The binder covered a mostly helical surface of a SLOG family protein from Paenibacillus, where a patch of leucine, valine and aromatic side chains lay bordered by glutamates and other polar residues.

Target sequence: MIDKTICFTGHRPNKLGGYDENNPIAKYVKEQLNAEILNAILYGGYTRFIAGGALGVDTWAAEEVLYFRDEVGLDITLELFAPFEGQEVKWFEESKKRYFSIMERCNKVVNVCEPGYAAWKMIVRDKAMVDESGLVMAVWNGDLGRSGTGHTVEYAKKMKRDMIIIDPRFYNATITLG

The starting design was a 75-residue minibinder: MSRRLRRQLRLLQQVLRENFQIEVARARRVIIKRYGRTLSKRRLRRLMRHARRPAQRQLDWDMQRAEAFFRRQNR

Computed backbone of the complex, before any changes:
Amino acid sequence: MIDKTICFTGHRPNKLGGYDENNPIAKYVKEQLNAEILNAILYGGYTRFIAGGALGVDTWAAEEVLYFRDEVGLDITLELFAPFEGQEVKWFEESKKRYFSIMERCNKVVNVCEPGYAAWKMIVRDKAMVDESGLVMAVWNGDLGRSGTGHTVEYAKKMKRDMIIIDPRFYNATITLG
Amino acid sequence: MSRRLRRQLRLLQQVLRENFQIEVARARRVIIKRYGRTLSKRRLRRLMRHARRPAQRQLDWDMQRAEAFFRRQNR
Repeated sequence: MIDKTICFTGHRPNKLGGYDENNPIAKYVKEQLNAEILNAILYGGYTRFIAGGALGVDTWAAEEVLYFRDEVGLDITLELFAPFEGQEVKWFEESKKRYFSIMERCNKVVNVCEPGYAAWKMIVRDKAMVDESGLVMAVWNGDLGRSGTGHTVEYAKKMKRDMIIIDPRFYNATITLG
Repeated sequence: MSRRLRRQLRLLQQVLRENFQIEVARARRVIIKRYGRTLSKRRLRRLMRHARRPAQRQLDWDMQRAEAFFRRQNR
């Protein structure tokens, strides 16, 4: 089960061209997620996907998994690992609606920590996702600093998980070709 | 670009197209094996379109790089 489970990690929209998702970086990242998720299903036999529910990569990856499950009809599952119940309460209404849609559609919701905001709960949630997964699909620019995504990638390496890295800086190469 | 270099570029491009067709055929075999008995024809075509897309992007990228490389050769 763990060996056929993927979890996602990655940057928030401010590092991916901003909140207007019509930007070239977001388009590239979504295209790469679509391709890598399908590759994992077809050639890796992955069937269980875990997303954190944050804005940005978490949301985009969750939506790609649901597309393959619901529109294409593949026999796969999505689980949502939230850091705590109510993480969305201060988000814009459209972001809340998008999150609730994913929550309603996914196969399982896990609230990893007790309610109440605390930055460390995001870290605990990320570790729980990696602990349950054999592969981490990361949208990450390779920054070795102590960013949330970088921390999760380092933990995954320590735990000897397989990894797929999607580097958003390569959006220019795809757009130049396309 | 010289006549020789243009010929070499065309040969490389032919190899790139052949590799693309091999990758597309591999994807089709896997999809039919895994889902050919359970998905509708419409869903199978949709799945194949998604599987073809990354191979197409790689081909387009490699073709552009090949052209740029040979145009820079001034021999």

All structures and binding changes described here were predicted by computation, and none was measured.

Two binder helices formed the starting interface. On the first, Arg26, Val30 and Ile31 covered the target's Leu42 and Tyr43, with Arg34 and Tyr35 alongside. The second, from Arg43 to Pro54, ran from the target's Val72 across Leu38 and Phe68 to Ala35. Each variant was made by mutating the best binder so far, called the template, and was compared with it.

The first variant combined Arg46Lys and Pro54Thr in the second helix. Arg46 had formed a salt bridge with the target's Glu71 and touched Val72, while Pro54 had rested on Ala35. Predicted binding was improved, and the variant became the template. Lys46 kept the salt bridge, and Thr54 hydrogen-bonded to the target's Asn34 while contacting Ala35 and Leu38. The binder shifted, gaining hydrogen bonds to the target's Tyr43 and Gln32 but losing those of its own Arg43. Replacing a helical proline with a hydrogen-bonding residue plausibly helped, although neither mutation was tested alone.

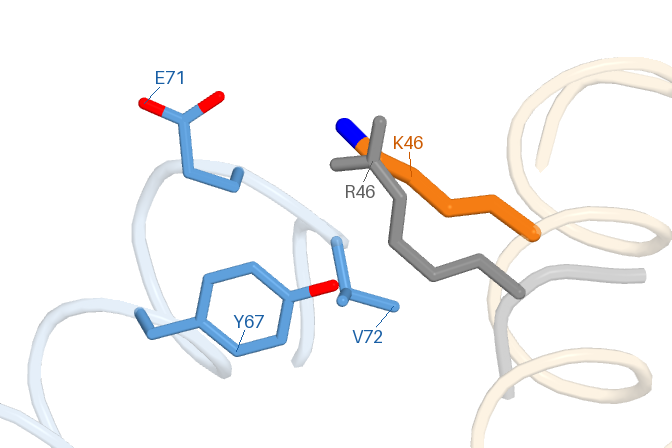
Arg46Lys, with the old side chain in gray, the new one in orange, and the target's Tyr67, Glu71 and Val72 in blue. The close-ups each come from a single predicted structure, whose polar contacts are dashed; some don't hold up in repeat predictions, and the text doesn't count them.

Glu23Tyr and Arg26Met altered the first helix, where Glu23 had grazed the target's Tyr43 and Arg26 had lain against it. The pair was predicted to weaken binding greatly. The binder could no longer be placed reliably on the target, so no contacts were available to show which mutation was responsible.

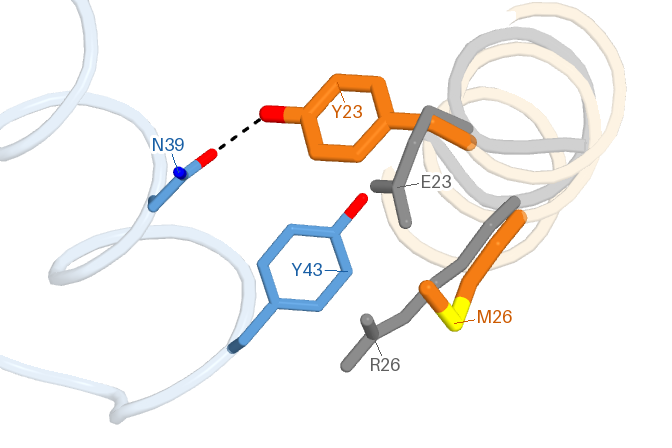
Glu23Tyr and Arg26Met beside the target's Asn39 and Tyr43.

Arg26Val was then paired with Tyr35His, changing residues that had contacted the target's Tyr43 and Leu74, respectively. Predicted affinity was much lower, and the binding arrangement was uncertain. Both replacements were smaller and may have covered these target side chains less well, while valine is also a poor helix former.

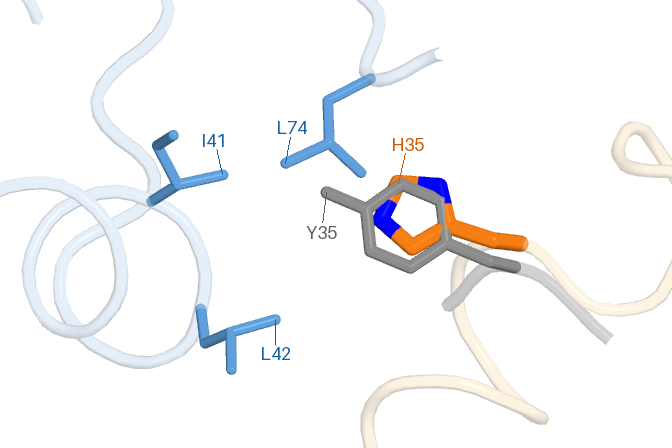
Tyr35His near the target's Ile41, Leu42 and Leu74.

Another variant carried Leu39Gln and Lys46Pro. Leu39, in the loop between the binder's helices, had lightly brushed the target's Val72, Gly73 and Leu74, and Lys46 had paired with Glu71. Predicted binding was sharply reduced, with no dependable model of the complex. Proline cannot form a salt bridge and lacks the backbone NH used within a helix, making it a likely cause, though the loop mutation may have contributed.

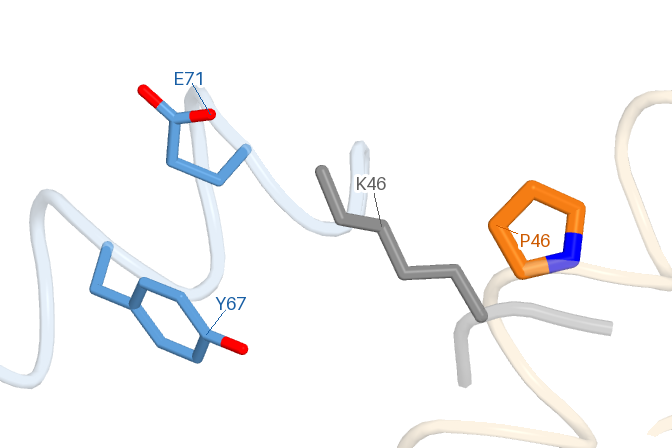
Lys46Pro opposite the target's Tyr67 and Glu71.

Tyr35Gln and Arg43Val changed one residue in each helix. Tyr35 had touched the target's Leu74, and Arg43 its Val72. Predicted binding was essentially unchanged, and the template was kept. Gln35 only skimmed the target's Ile41, Val43 met Gly73, and the salt bridge to Glu71 disappeared. New contacts from the binder's Leu12, Lys46 and Trp61 to the target's Leu177, Val72 and Lys27 may have offset the losses.

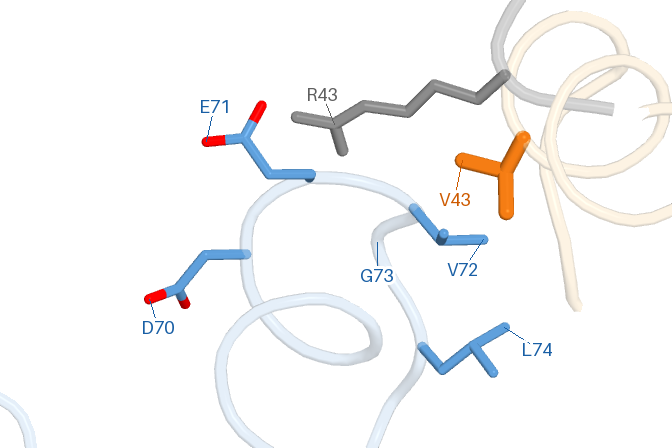
Arg43Val alongside the target segment from Asp70 to Leu74.

The single mutation Leu39Val shortened the loop residue that had skirted the target's Val72, Gly73 and Leu74. It was expected to reduce affinity substantially, and no reliable placement emerged. Such light contacts did not explain so large an effect. Valine branches close to the backbone and may have disfavored the turn between the helices.

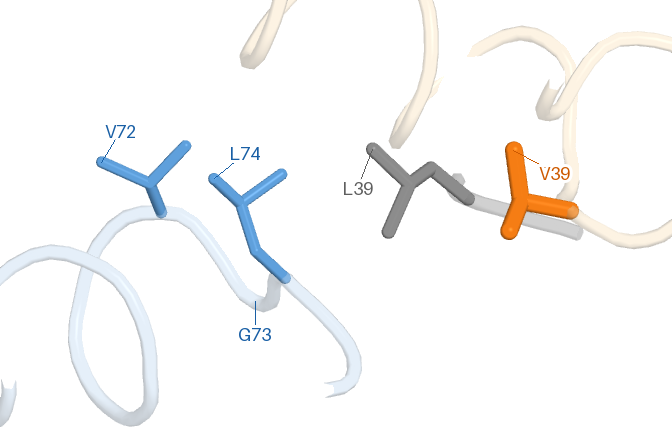
Leu39Val next to the target's Val72, Gly73 and Leu74.

Arg34Thr was introduced with Arg43Met. Arg34 had hydrogen-bonded to the backbone of the target's Ile41 and Leu42, and Arg43 had leaned on Val72. Predicted affinity was lower. Thr34 made no lasting contact and Met43 scarcely reached the target's Glu71 and Val72, although the binder's Arg57 gained a hydrogen bond to Asn34. Since an earlier variant had tolerated replacement of Arg43, losing the Arg34 hydrogen bonds was the likelier cause.

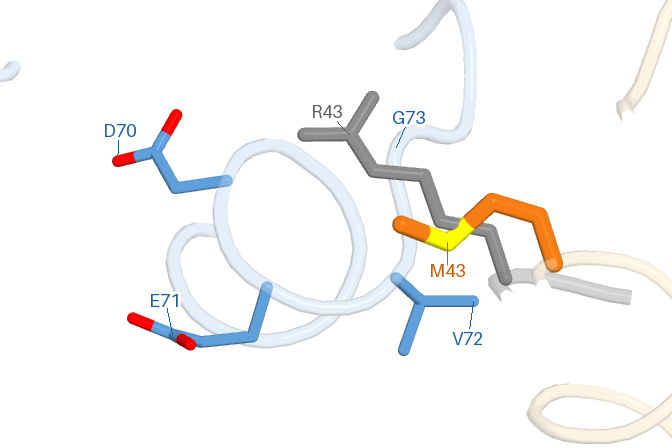
Arg43Met beside the target segment from Asp70 to Gly73.

Asp60Gly, in the second helix, and Arg75Gln, at the binder's C terminus, replaced residues that had no persistent contact with the target. Together they were predicted to strengthen binding, and both entered the template. Neither new residue engaged the target, but the binder's Arg65 now lay against the target's Phe170. The effect was presumably indirect, and the contacts did not reveal which mutation produced it.

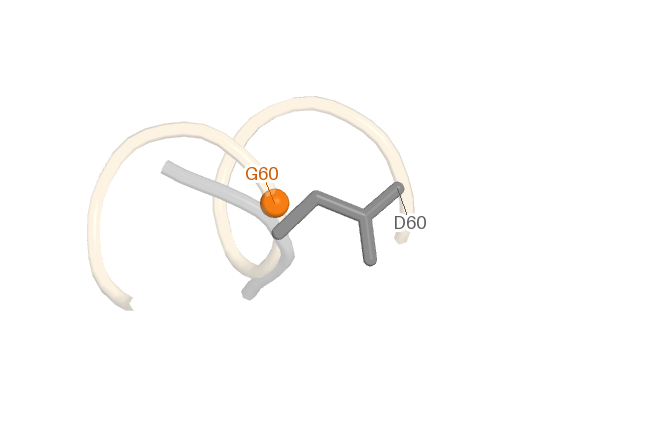
Asp60Gly, with no target residue near enough to be drawn.

Leu47Met placed an unbranched side chain in the second helix where leucine had touched the target's Val72. Predicted binding was greatly reduced, and the binder's position became uncertain. Methionine is also hydrophobic, so shape or flexibility may have mattered here, although there was no trustworthy structure to confirm this.

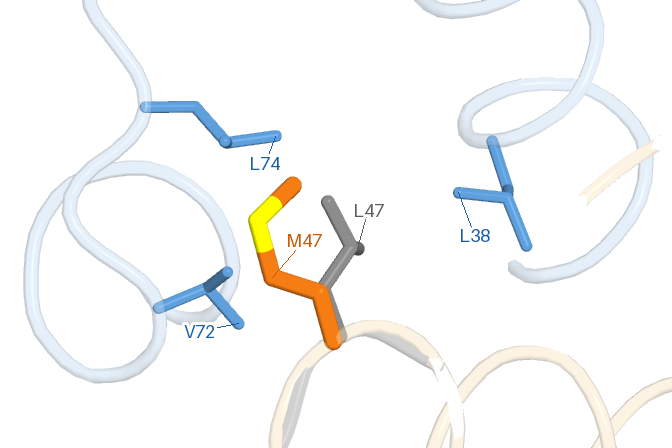
Leu47Met, superimposed on the template's pose, with the target's Leu38, Val72 and Leu74.

Farther along that helix, Trp61Arg replaced a ring that had contacted the target's Tyr28 and Phe170 and hydrogen-bonded to Glu31. Predicted affinity was far lower, and the complex could not be modelled with confidence. Arginine could in principle pair with the glutamate, but it probably could not substitute for the broad indole surface against the aromatic residues.

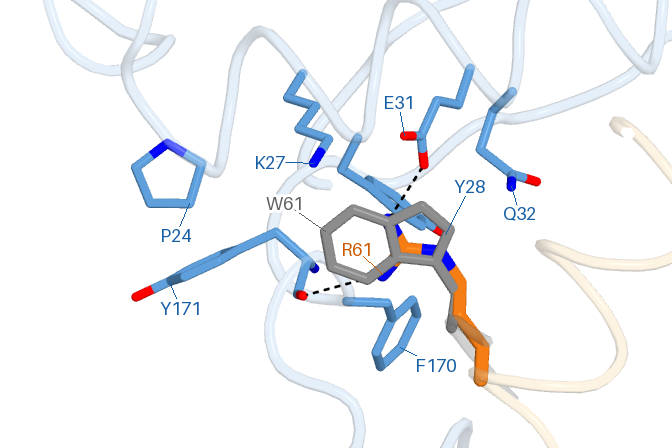
Trp61Arg among target residues including Tyr28, Glu31 and Phe170.

Leu47Phe put an aromatic ring in place of the leucine resting on the target's Val72. This mutation was expected to enhance affinity and was carried forward. Phe47 reached the target's Leu38, Leu42, Phe68, Val72 and Leu74, while the binder's Lys46 gave up a hydrogen bond to the Glu71 backbone. The large, rigid ring apparently filled a hydrophobic hollow that leucine had only partly occupied and that flexible methionine had suited poorly.

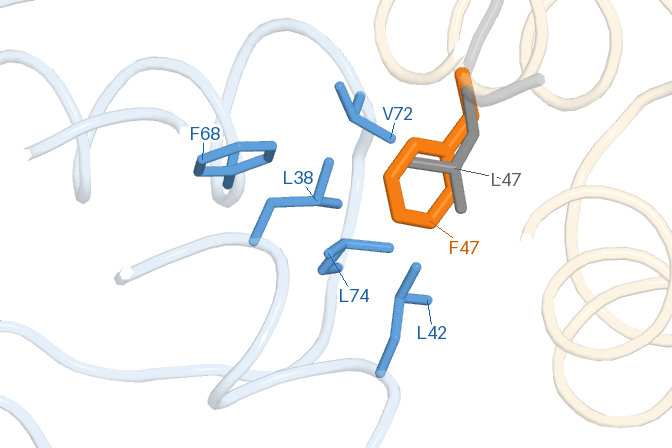
Leu47Phe with the target's Leu38, Leu42, Phe68, Val72 and Leu74.

Asn19Gln lengthened a first-helix side chain that had just reached the target's terminal Thr176, Leu177 and Gly178. Predicted affinity stayed about the same, and the mutation was not adopted. Glutamine made the same glancing contacts, suggesting that an extra methylene offered little at this edge.

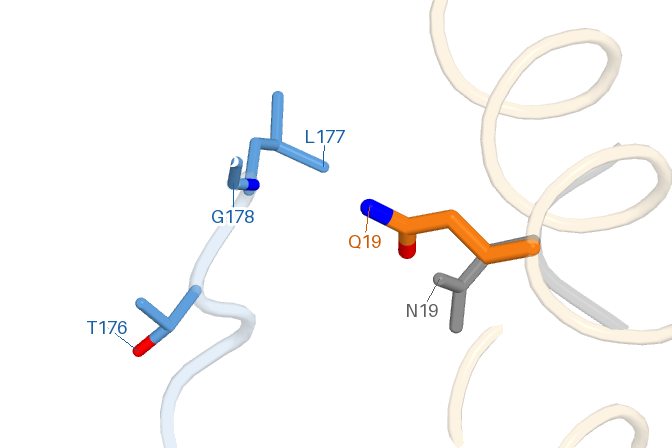
Asn19Gln near the target's Thr176, Leu177 and Gly178.

Leu39Ala and Thr54Ala were made together. In this template Leu39 had contacted the target's Gly73, while Thr54 had hydrogen-bonded to Asn34 and touched Ala35 and Leu38. The combination was predicted to weaken binding severely and left the binder without a well-defined position. Alanine offered neither threonine's hydroxyl nor leucine's bulk, and either loss could have been responsible.

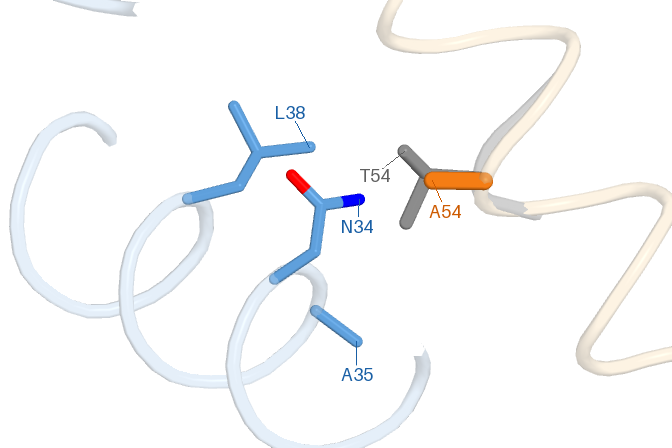
Thr54Ala, overlaid on the template's pose, with the target's Asn34, Ala35 and Leu38.

Arg57His changed a second-helix residue that had lain against the target's Glu31. Predicted binding was effectively unchanged, so the template stood. Histidine kept the same contact, which suggested that arginine's full length and positive charge were not required there.

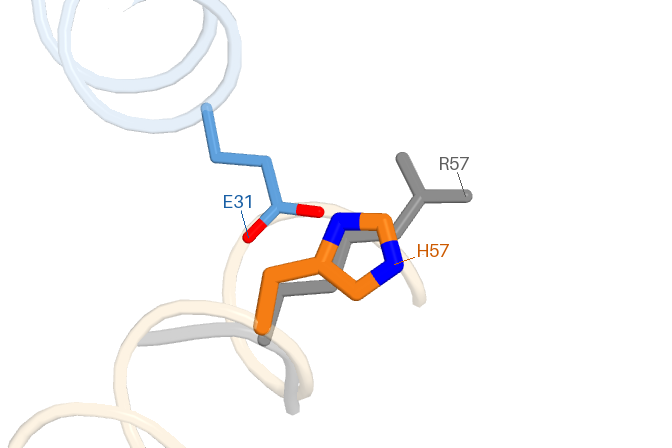
Arg57His beside the target's Glu31.

Phe47Val substituted a small, branched side chain for the ring that had spanned the target's Leu38, Leu42, Phe68, Val72 and Leu74. A large reduction in affinity was predicted. Valine reached only Val72 and Leu74, and among other rearrangements the binder's Lys46 traded its salt bridge with Glu71 for a backbone hydrogen bond. Valine was probably too short to fill the hollow.

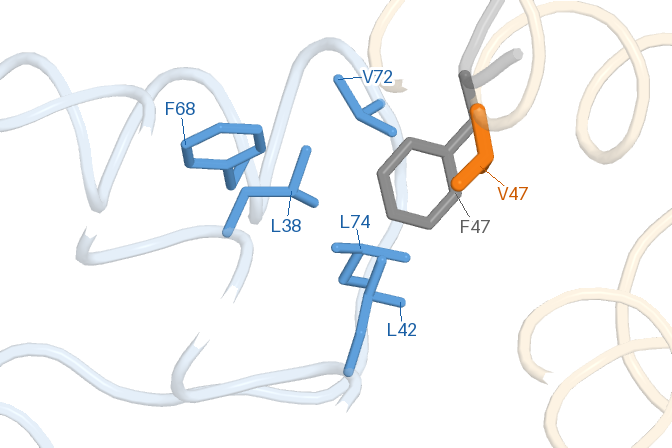
Phe47Val with the target's Leu38, Leu42, Phe68, Val72 and Leu74.

Arg57Tyr and Gln58Asn altered neighboring residues. Arg57 had touched the target's Glu31, while Gln58 had hydrogen-bonded to Gln32 and contacted Ala35. Predicted binding was strongly reduced. Tyr57 still met Glu31, and Asn58 kept the hydrogen bond but no longer reached Ala35, while the binder's Ala51 gained a contact with the target's Leu38. These modest differences did not account for the size of the loss.

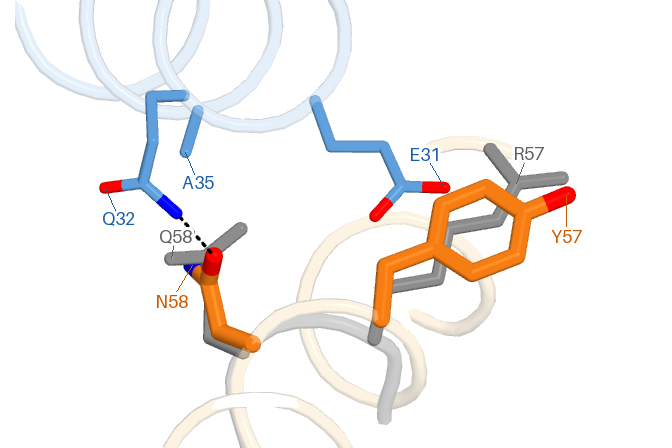
Arg57Tyr and Gln58Asn opposite the target's Glu31, Gln32 and Ala35.

Arg26Gln and Phe47Gln introduced amides where the binder had covered the target's Tyr43 and its hydrophobic hollow. The pair was expected to reduce affinity greatly. The binder adopted a different pose, in which Gln47 had no stable partner and Gln26 merely brushed the target's Tyr28, Gln32, Tyr171 and Asn172. The cost of burying a polar group among nonpolar side chains may have displaced it, although the change at position 26 could also have contributed.

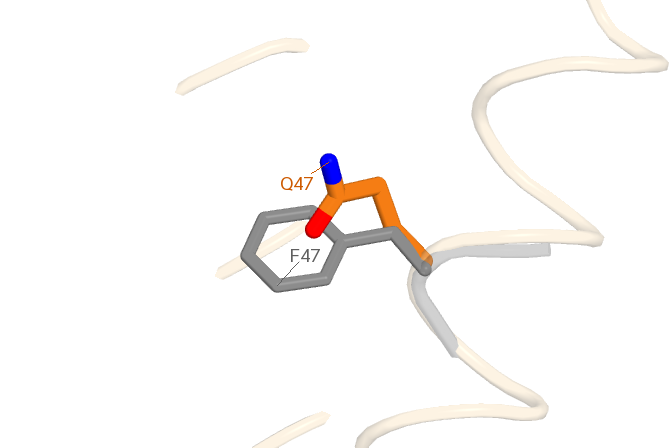
Phe47Gln, with the template laid onto the new pose and no target residue close enough to be drawn.

The best design overall was the Leu47Phe variant, which also carried Arg46Lys, Pro54Thr, Asp60Gly and Arg75Gln. Its predicted affinity was much higher than that of the starting design, and its interface was modelled with confidence.

Final sequence: MSRRLRRQLRLLQQVLRENFQIEVARARRVIIKRYGRTLSKRRLRKFMRHARRTAQRQLGWDMQRAEAFFRRQNQ

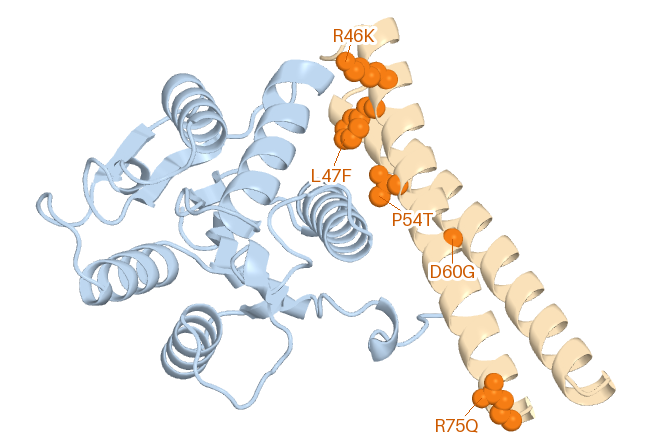
The final complex, with the target in pale blue, the binder in pale orange, and side chains that differ from the start as orange spheres.

Against this target, the predictions favored large aromatic side chains at two binder positions: Phe47 in the hollow formed by Leu38, Leu42, Phe68, Val72 and Leu74, and Trp61 against Tyr28 and Phe170. Between them, the favored design used side chains able both to pack and to hydrogen-bond, with His50 and Thr54 engaging the target's Asn34, and Gln58 its Gln32. At the flanks, the binder's Lys46 paired with Glu71 and its Arg65 met Phe170. The first helix supplied nonpolar Val30 and Ile31 over the target's Leu42, together with long arginines at 26 and 34 that reached Tyr43 and the nearby backbone.

The predictions disfavored methionine or valine at binder position 47, arginine at 61 and valine at loop position 39. Glutamine at 47, proline at 46, alanine at 54, threonine at 34, Arg57Tyr with Gln58Asn, and every tested replacement of Arg26 also accompanied lower predicted affinity, though only in double mutants. There was more latitude for glutamine at 19, histidine at 57, and glutamine at 35 combined with valine at 43.